# Side-chain changes at an antibody interface with ribosomal protein bL9

## The starting complex

The starting design was an antibody Fv modelled against a Gammaproteobacteria protein containing the C-terminal domain of large ribosomal subunit protein bL9. All structures and binding outcomes described here were predicted computationally, and none was measured.

Target sequence: MNYLWQKPSVKARKISISIKANAQESGSLFGSVGNLDILEALHAEGAEFVTKSSIILPDGPIKEVGEFAVNVELHPEIVKSINVEVLPA

Starting design: VH: QVQLRESGPGLVKPSQTLSLTCTVSGDSVSSRGSLWNWIRQRPGRGLEWIGYIFGTGITDYNPSLRSRIAISLETAKNQLSLRLSSVSAADTAIYYCARIPLGISEYGSGGPFYFWGQGTLVTVSS VL: DIQMTQSPSSLSASVGDRVTITCRASHNINGYLNWYQQKPGKAPKLLIYAADSLYSGVPSRFSGSGSRTDFTLTISSLQPEDFAAYYCQQSNSDPDTFGQGTRLEIK

Modelled complex:
Amino acid sequence: MNYLWQKPSVKARKISISIKANAQESGSLFGSVGNLDILEALHAEGAEFVTKSSIILPDGPIKEVGEFAVNVELHPEIVKSINVEVLPA
Amino acid sequence: QVQLRESGPGLVKPSQTLSLTCTVSGDSVSSRGSLWNWIRQRPGRGLEWIGYIFGTGITDYNPSLRSRIAISLETAKNQLSLRLSSVSAADTAIYYCARIPLGISEYGSGGPFYFWGQGTLVTVSS
Amino acid sequence: DIQMTQSPSSLSASVGDRVTITCRASHNINGYLNWYQQKPGKAPKLLIYAADSLYSGVPSRFSGSGSRTDFTLTISSLQPEDFAAYYCQQSNSDPDTFGQGTRLEIK
Repeated sequence: MNYLWQKPSVKARKISISIKANAQESGSLFGSVGNLDILEALHAEGAEFVTKSSIILPDGPIKEVGEFAVNVELHPEIVKSINVEVLPA
Repeated sequence: QVQLRESGPGLVKPSQTLSLTCTVSGDSVSSRGSLWNWIRQRPGRGLEWIGYIFGTGITDYNPSLRSRIAISLETAKNQLSLRLSSVSAADTAIYYCARIPLGISEYGSGGPFYFWGQGTLVTVSS
Repeated sequence: DIQMTQSPSSLSASVGDRVTITCRASHNINGYLNWYQQKPGKAPKLLIYAADSLYSGVPSRFSGSGSRTDFTLTISSLQPEDFAAYYCQQSNSDPDTFGQGTRLEIK
């Protein structure tokens, strides 16, 4: 269990992850960035107990480059908003 | 191109452990950017997700089967495996392995099973 | 578990027809809805992901729509090779769950 993700101070910190994706000049993705891509990135940051169901994208998979707020349920009583930056690859 | 091929015993007796392998070509099972899945299709019942494993070894299983399942990677053979213990006739199905690409891909992500093996029938019968 | 209900369970149609298949989720799935085609003896094949995004190489006569709990797959002009089973699947929450399928048969 990753200590960083469970400390009370993590609730106050802005957490940001970056995901590169293939994009058109317009900023539209050729595919999408979904809950599983975010999950893999969070696992790489040591949040191994997070599951796909914990990642809430209220508008569904991301289809454009940009910055998106994503809610992550770290524990049953702890939901953290993180910033997901989708960059052109 | 990534290809997947299931192999297994075909026939398993009740109460035994079903063991299947999925051989992957065109990519490494341990590389980042892939999520490896087992899915089954019981006669007349449609499709059921069994569980997945990341290239890192992190797993998650369908709660209905969790107590009987183990999914693992065998990186030296570029394979993933499924063990399902204490089988009964209800476990008779076509078993598929499937890949979800993650990260940079023209196919996108979000949970679709982009690549499937051809499937292997496992019959549980005495 | 999120229950996925497809309608109709079977459908007869002729080449050239417009066909619509619906899928309803028991809970909001946030657009994580995928569609698959399966021909006899073959593995399923992805058609639509993320509710309305066409998978590479899939003919443009296939389209998806919907949001939250109600989704549709449309085939605008049915071709002989489109006679198959169709499944929806949600990928929002574990366990991933599939609809029970729609069998599309030649009239």

Antibody residues carry H: for the heavy chain or L: for the light chain, while target residues have no prefix. Numbering is sequential along each chain.

The heavy chain lay against the target helix bearing Leu36, Asp37, Leu39, Glu40 and His43, with CDR-H3 extending toward Lys20 and Ser32. The light chain met Asn35 and the loops around Gly31 and Pro61, and formed salt bridges with Lys52 and Lys63. Each step was compared with the incumbent, the best design up to that point.

## CDR-H3 and the light-chain loops

The first step, H:G103W in CDR-H3, was predicted to be severely damaging. The glycine backbone had hydrogen-bonded to Asp37, but the mutant could not be placed reliably on the target. The large indole ring may not have fitted this site.

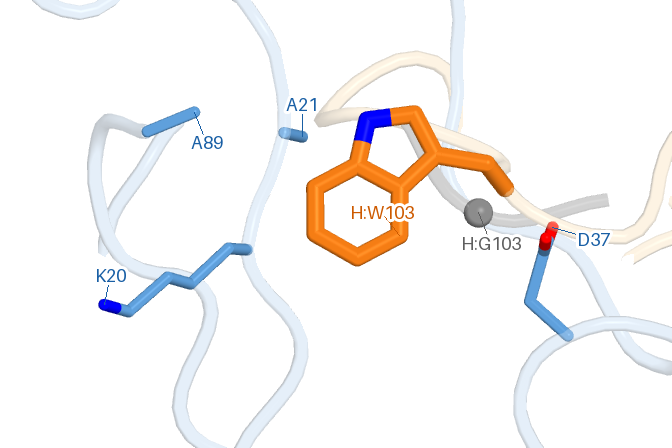
H:G103W laid onto the earlier pose near Lys20, Ala21, Asp37 and Ala89, with the old residue gray, the new one orange and the target blue. In every panel, a dashed line is a polar contact in that particular model; the discussion ignores those that don't recur across predictions.

L:D52N in CDR-L2 was predicted to be tolerated, leaving the incumbent in place. A hydrogen bond to Lys63 replaced the salt bridge, suggesting that a neutral polar partner could suffice here.

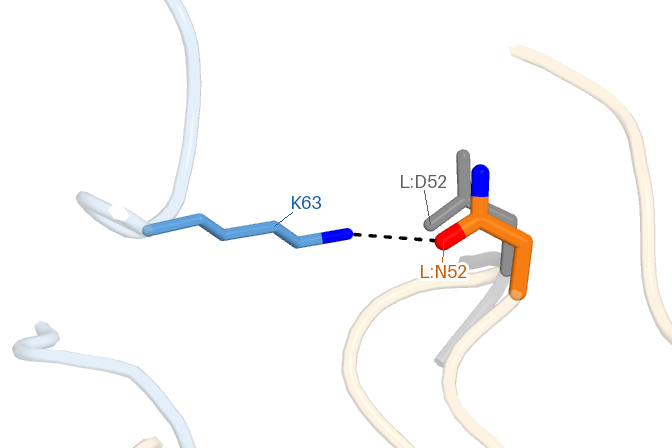
L:D52N beside target Lys63.

H:I104T was computed to be favorable and became the incumbent. Threonine lay against Lys20 and Ala89 just as isoleucine had, so the contacts did not explain the gain. A smaller, more polar side chain may have suited this position beside a lysine.

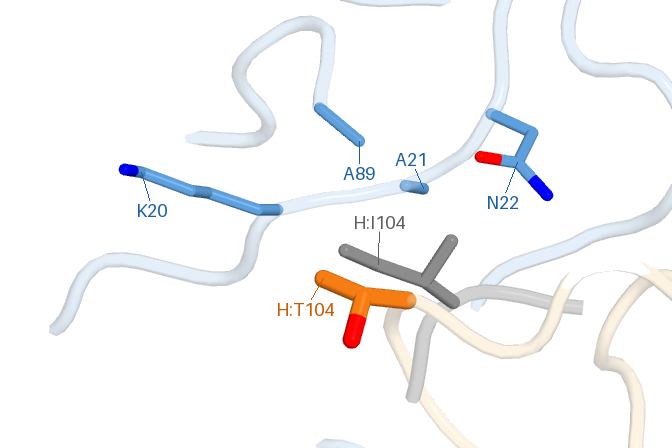
H:I104T with target Lys20, Ala21, Asn22 and Ala89.

The predicted effect of L:Y32M in CDR-L1 was positive, and it was carried forward. Tyrosine had touched Gly34, Asn35, Leu57, Gly60 and Pro61 and hydrogen-bonded to the Asn35 backbone. Methionine lost that bond but remained against Asn35, Leu57 and Pro61. Its flexible, nonpolar chain may have fitted this patch more easily in this design.

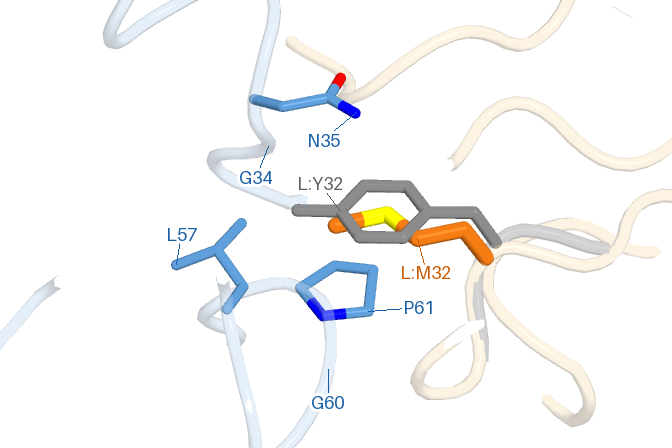
L:Y32M among target Gly34, Asn35, Leu57, Gly60 and Pro61.

H:G103F left the score essentially unchanged and was not adopted at this step. Phenylalanine kept the backbone bond to Asp37 and added packing against Ala21, Gly31, Ser32, Val33 and Asp37, so the site could evidently hold a ring smaller than tryptophan's. H:Pro112 also reached Leu36. These gains may have been offset by the loss of contacts between H:Thr104 and Lys20 and between L:Ser53 and Lys63.

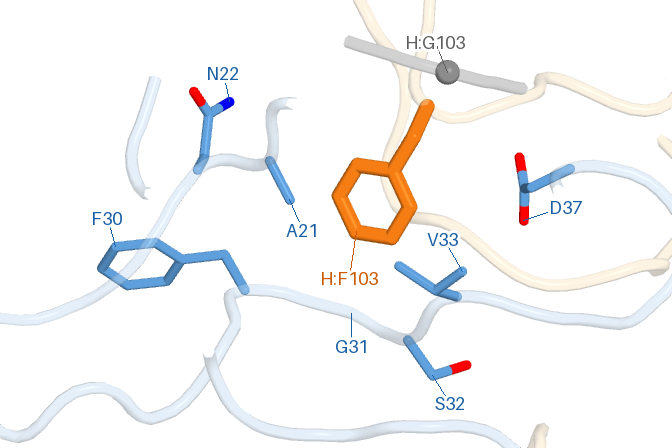
H:G103F with target Ala21, Asn22, Phe30 to Val33, and Asp37.

L:S53T in CDR-L2 was computed to be neutral and was set aside. Serine had hydrogen-bonded to Lys63, whereas threonine only grazed it. L:Met32 gained contact with Gly60, and L:Tyr49 lost its packing on Gly31. The serine's bond thus appeared dispensable.

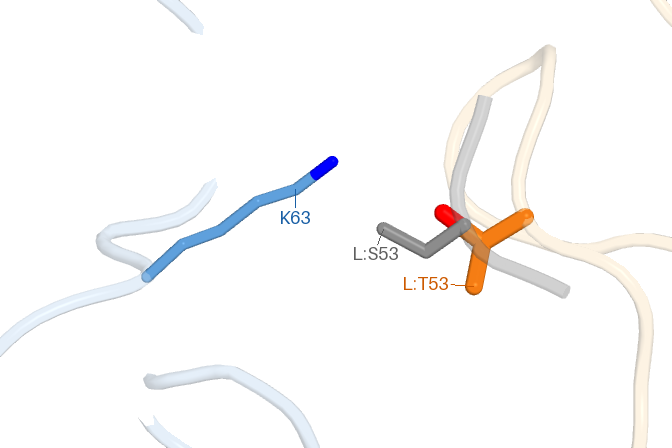
L:S53T beside target Lys63.

The pair L:N30G/L:D94E was inferior by the score and was dropped. In CDR-L1, glycine gave up the asparagine's packing on Leu57 and Pro58. In CDR-L3, the longer glutamate hydrogen-bonded to Lys52 and Ser53 but lacked the aspartate's salt bridge to Lys52. Either loss could have been responsible.

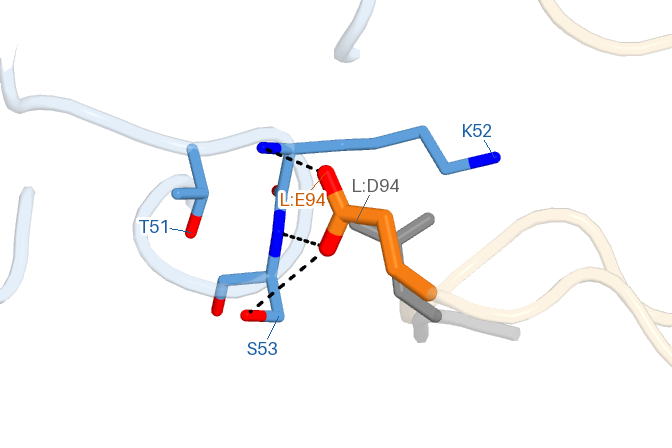
L:D94E with target Thr51, Lys52 and Ser53.

## The heavy chain along the helix and adjoining loop

With H:L35P in CDR-H1, the design was expected to be a weaker binder, and leucine was retained. Proline still touched Leu36, but H:Leu102 lost contact with Glu40 and H:Thr104 with Lys20. Proline's constrained backbone may have disturbed the neighboring CDR-H3.

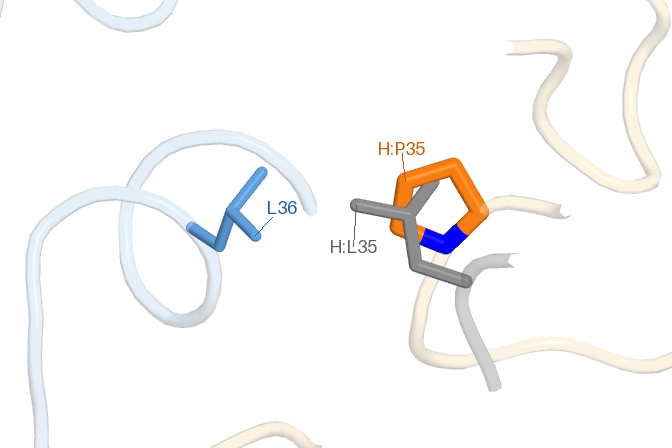
H:L35P against target Leu36.

H:F54Y in CDR-H2 was computed to be unfavorable and was also discarded. Phenylalanine had rested on Leu39, Glu40 and His43. Tyrosine added a hydrogen bond to His43 but left Leu39, while H:Gly33 lost its bond to Glu40 and H:Ile58 its contact with Glu48. Accommodating the hydroxyl probably cost more than its bond returned.

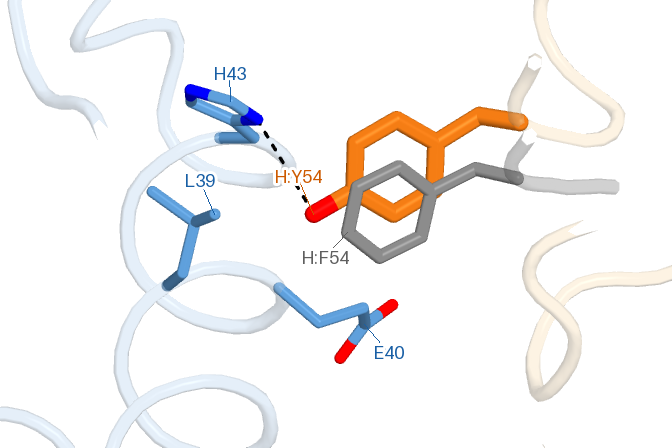
H:F54Y with target Leu39, Glu40 and His43.

H:G103F/H:E106S, both in CDR-H3, was predicted to be advantageous and became the incumbent. Phenylalanine again packed on Ala21 and Gly31 to Val33, keeping the backbone bond to Asp37. Glutamate had only brushed Asn22 and Phe30, and serine made no persistent contact. Nearby, H:Thr104 exchanged packing on Lys20 for a hydrogen bond to Glu40, H:Ser109 lost its backbone pairing with Ser32, and the L:Tyr49 hydrogen bond moved from Phe30 to Gly31.

Because H:G103F alone had been neutral on the same incumbent, H:E106S made the difference, although it may have needed the phenylalanine. Removing a negative charge might have helped the loop settle near the acidic helix.

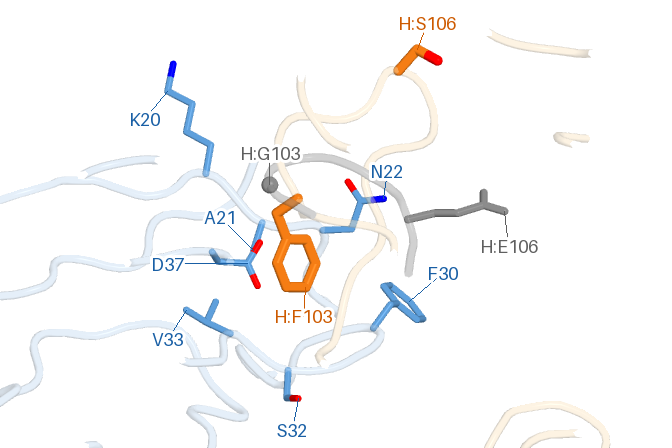
H:G103F/H:E106S with target Lys20, Ala21, Asn22, Phe30, Ser32, Val33 and Asp37.

## Around Asn35 and the two lysines

The predicted effect of L:M32Y/L:D52N was negative, so the incumbent stood. Methionine had by now been packing on Leu57 and Pro61. Tyrosine left Leu57 and recovered Gly34, Gly60 and Asn35, including the backbone hydrogen bond. Asparagine again reduced the Lys63 salt bridge to a hydrogen bond. This step alone could not assign the cost to either mutation.

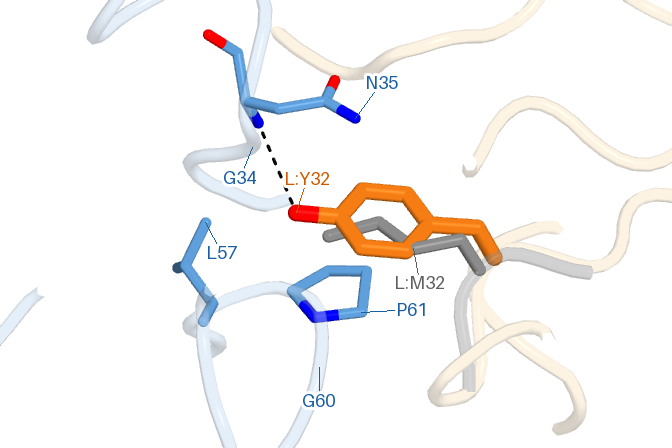
L:M32Y with target Gly34, Asn35, Leu57, Gly60 and Pro61.

L:D94L was computed to be strongly unfavorable and was rejected. Aspartate had formed a salt bridge with Lys52 and a backbone bond to Ser53, but with leucine no dependable binding arrangement emerged. Together with the glutamate variant, this suggested that Lys52 preferred a precisely placed carboxylate.

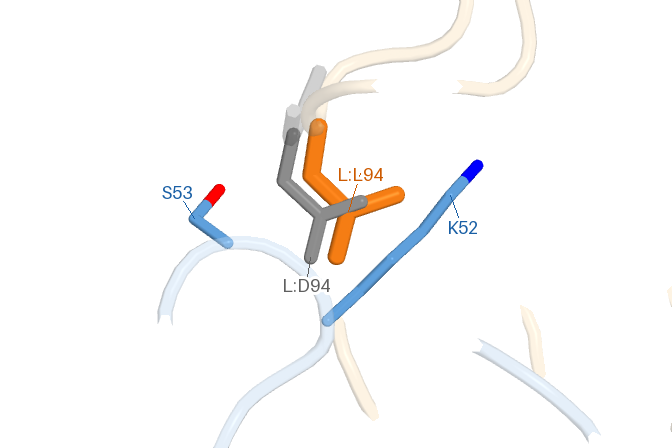
L:D94L near target Lys52 and Ser53.

L:M32Y alone was predicted to be tolerated, and methionine stayed. Tyrosine traded Leu57 for Gly34 and Asn35, bonding to the latter's backbone and keeping Pro61. Methionine's earlier advantage therefore seemed to depend on the surrounding design. The cost of L:M32Y/L:D52N likewise appeared to require L:D52N, either through the combination or because the salt bridge now mattered more.

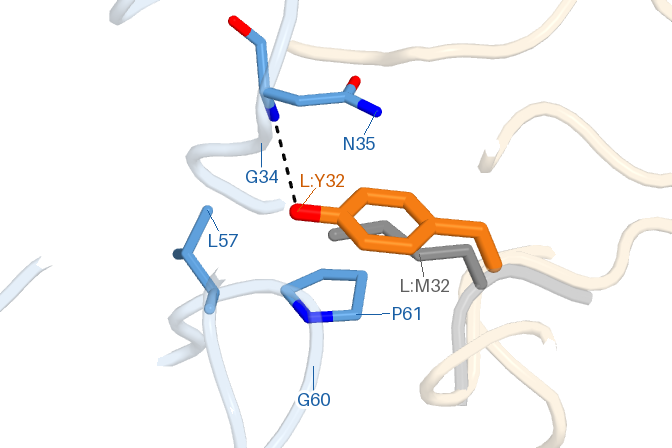
The single mutation L:M32Y with target Gly34, Asn35, Leu57, Gly60 and Pro61.

H:Y52K/L:D52E was far inferior by the score and was not kept. In CDR-H2, a tyrosine that had lightly touched Leu36, Leu39 and Lys52 became a positive charge close to the target's Lys52. On the light chain, glutamate failed to hold Lys63. H:Arg32 gained a salt bridge to Glu40, but contacts were lost from H:Gly33 to Glu40, H:Leu102 to Asp37 and H:Phe103 to Ala21. Repulsion and the missing Lys63 bridge were both plausible causes, and the step did not separate them.

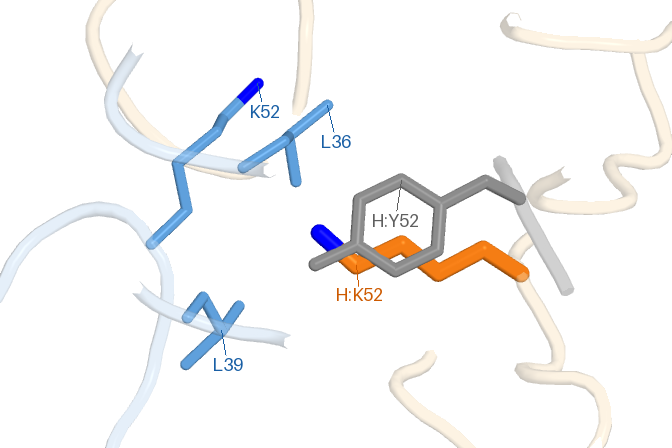
H:Y52K with target Leu36, Leu39 and Lys52.

L:N92H in CDR-L3 was expected to give a stronger binder and was adopted. Histidine preserved the backbone bond to Asn35, and L:Asn30 gained a hydrogen bond to the Leu57 backbone. The benefit may have been indirect, through the positioning of CDR-L1.

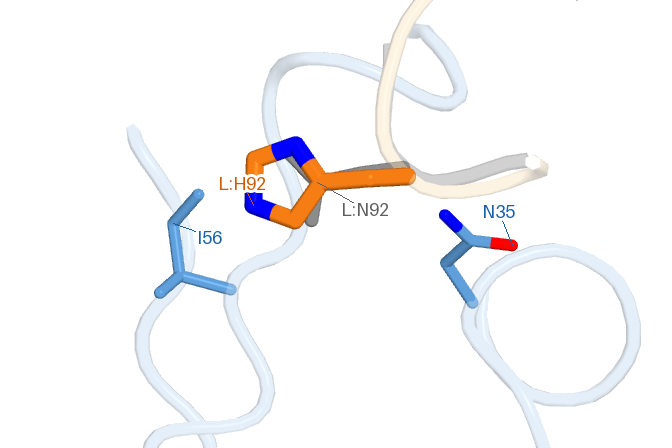
L:N92H with target Asn35 and Ile56.

## The resulting interface

The best design combined H:G103F/H:I104T/H:E106S with L:Y32M/L:N92H. It was far superior to the starting design by the score, and its interface was predicted with confidence.

Final design: VH: QVQLRESGPGLVKPSQTLSLTCTVSGDSVSSRGSLWNWIRQRPGRGLEWIGYIFGTGITDYNPSLRSRIAISLETAKNQLSLRLSSVSAADTAIYYCARIPLFTSSYGSGGPFYFWGQGTLVTVSS VL: DIQMTQSPSSLSASVGDRVTITCRASHNINGMLNWYQQKPGKAPKLLIYAADSLYSGVPSRFSGSGSRTDFTLTISSLQPEDFAAYYCQQSHSDPDTFGQGTRLEIK

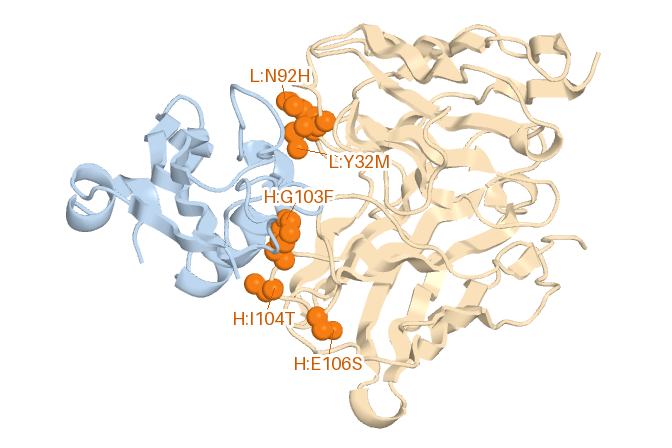
The final complex, with the target pale blue, the antibody pale orange and the mutated side chains as orange spheres.

Along the target helix, the predictions favored nonpolar packing, with H:Leu35, H:Ile100 and H:Leu102 on Leu36 and H:Phe54 on Leu39 and Glu40. In CDR-H3, they favored the small polar H:Thr104 and the pairing of H:Phe103, against Ala21 and Gly31 to Val33, with a small, uncharged H:Ser106. The patch around Pro61 accepted methionine or tyrosine at L:32, and histidine was preferred at L:92, where the backbone held Asn35.

The target's lysines were best served by short acidic side chains, L:Asp94 and L:Asp96 at Lys52 and L:Asp52 at Lys63, although asparagine at L:52 was tolerated in the starting design. The predictions argued against tryptophan at H:103, proline at H:35, tyrosine at H:54 and leucine at L:94. On the less direct evidence of paired mutations, they also discouraged placing a positive charge near Lys52 or lengthening L:Asp52 or L:Asp94 to glutamate.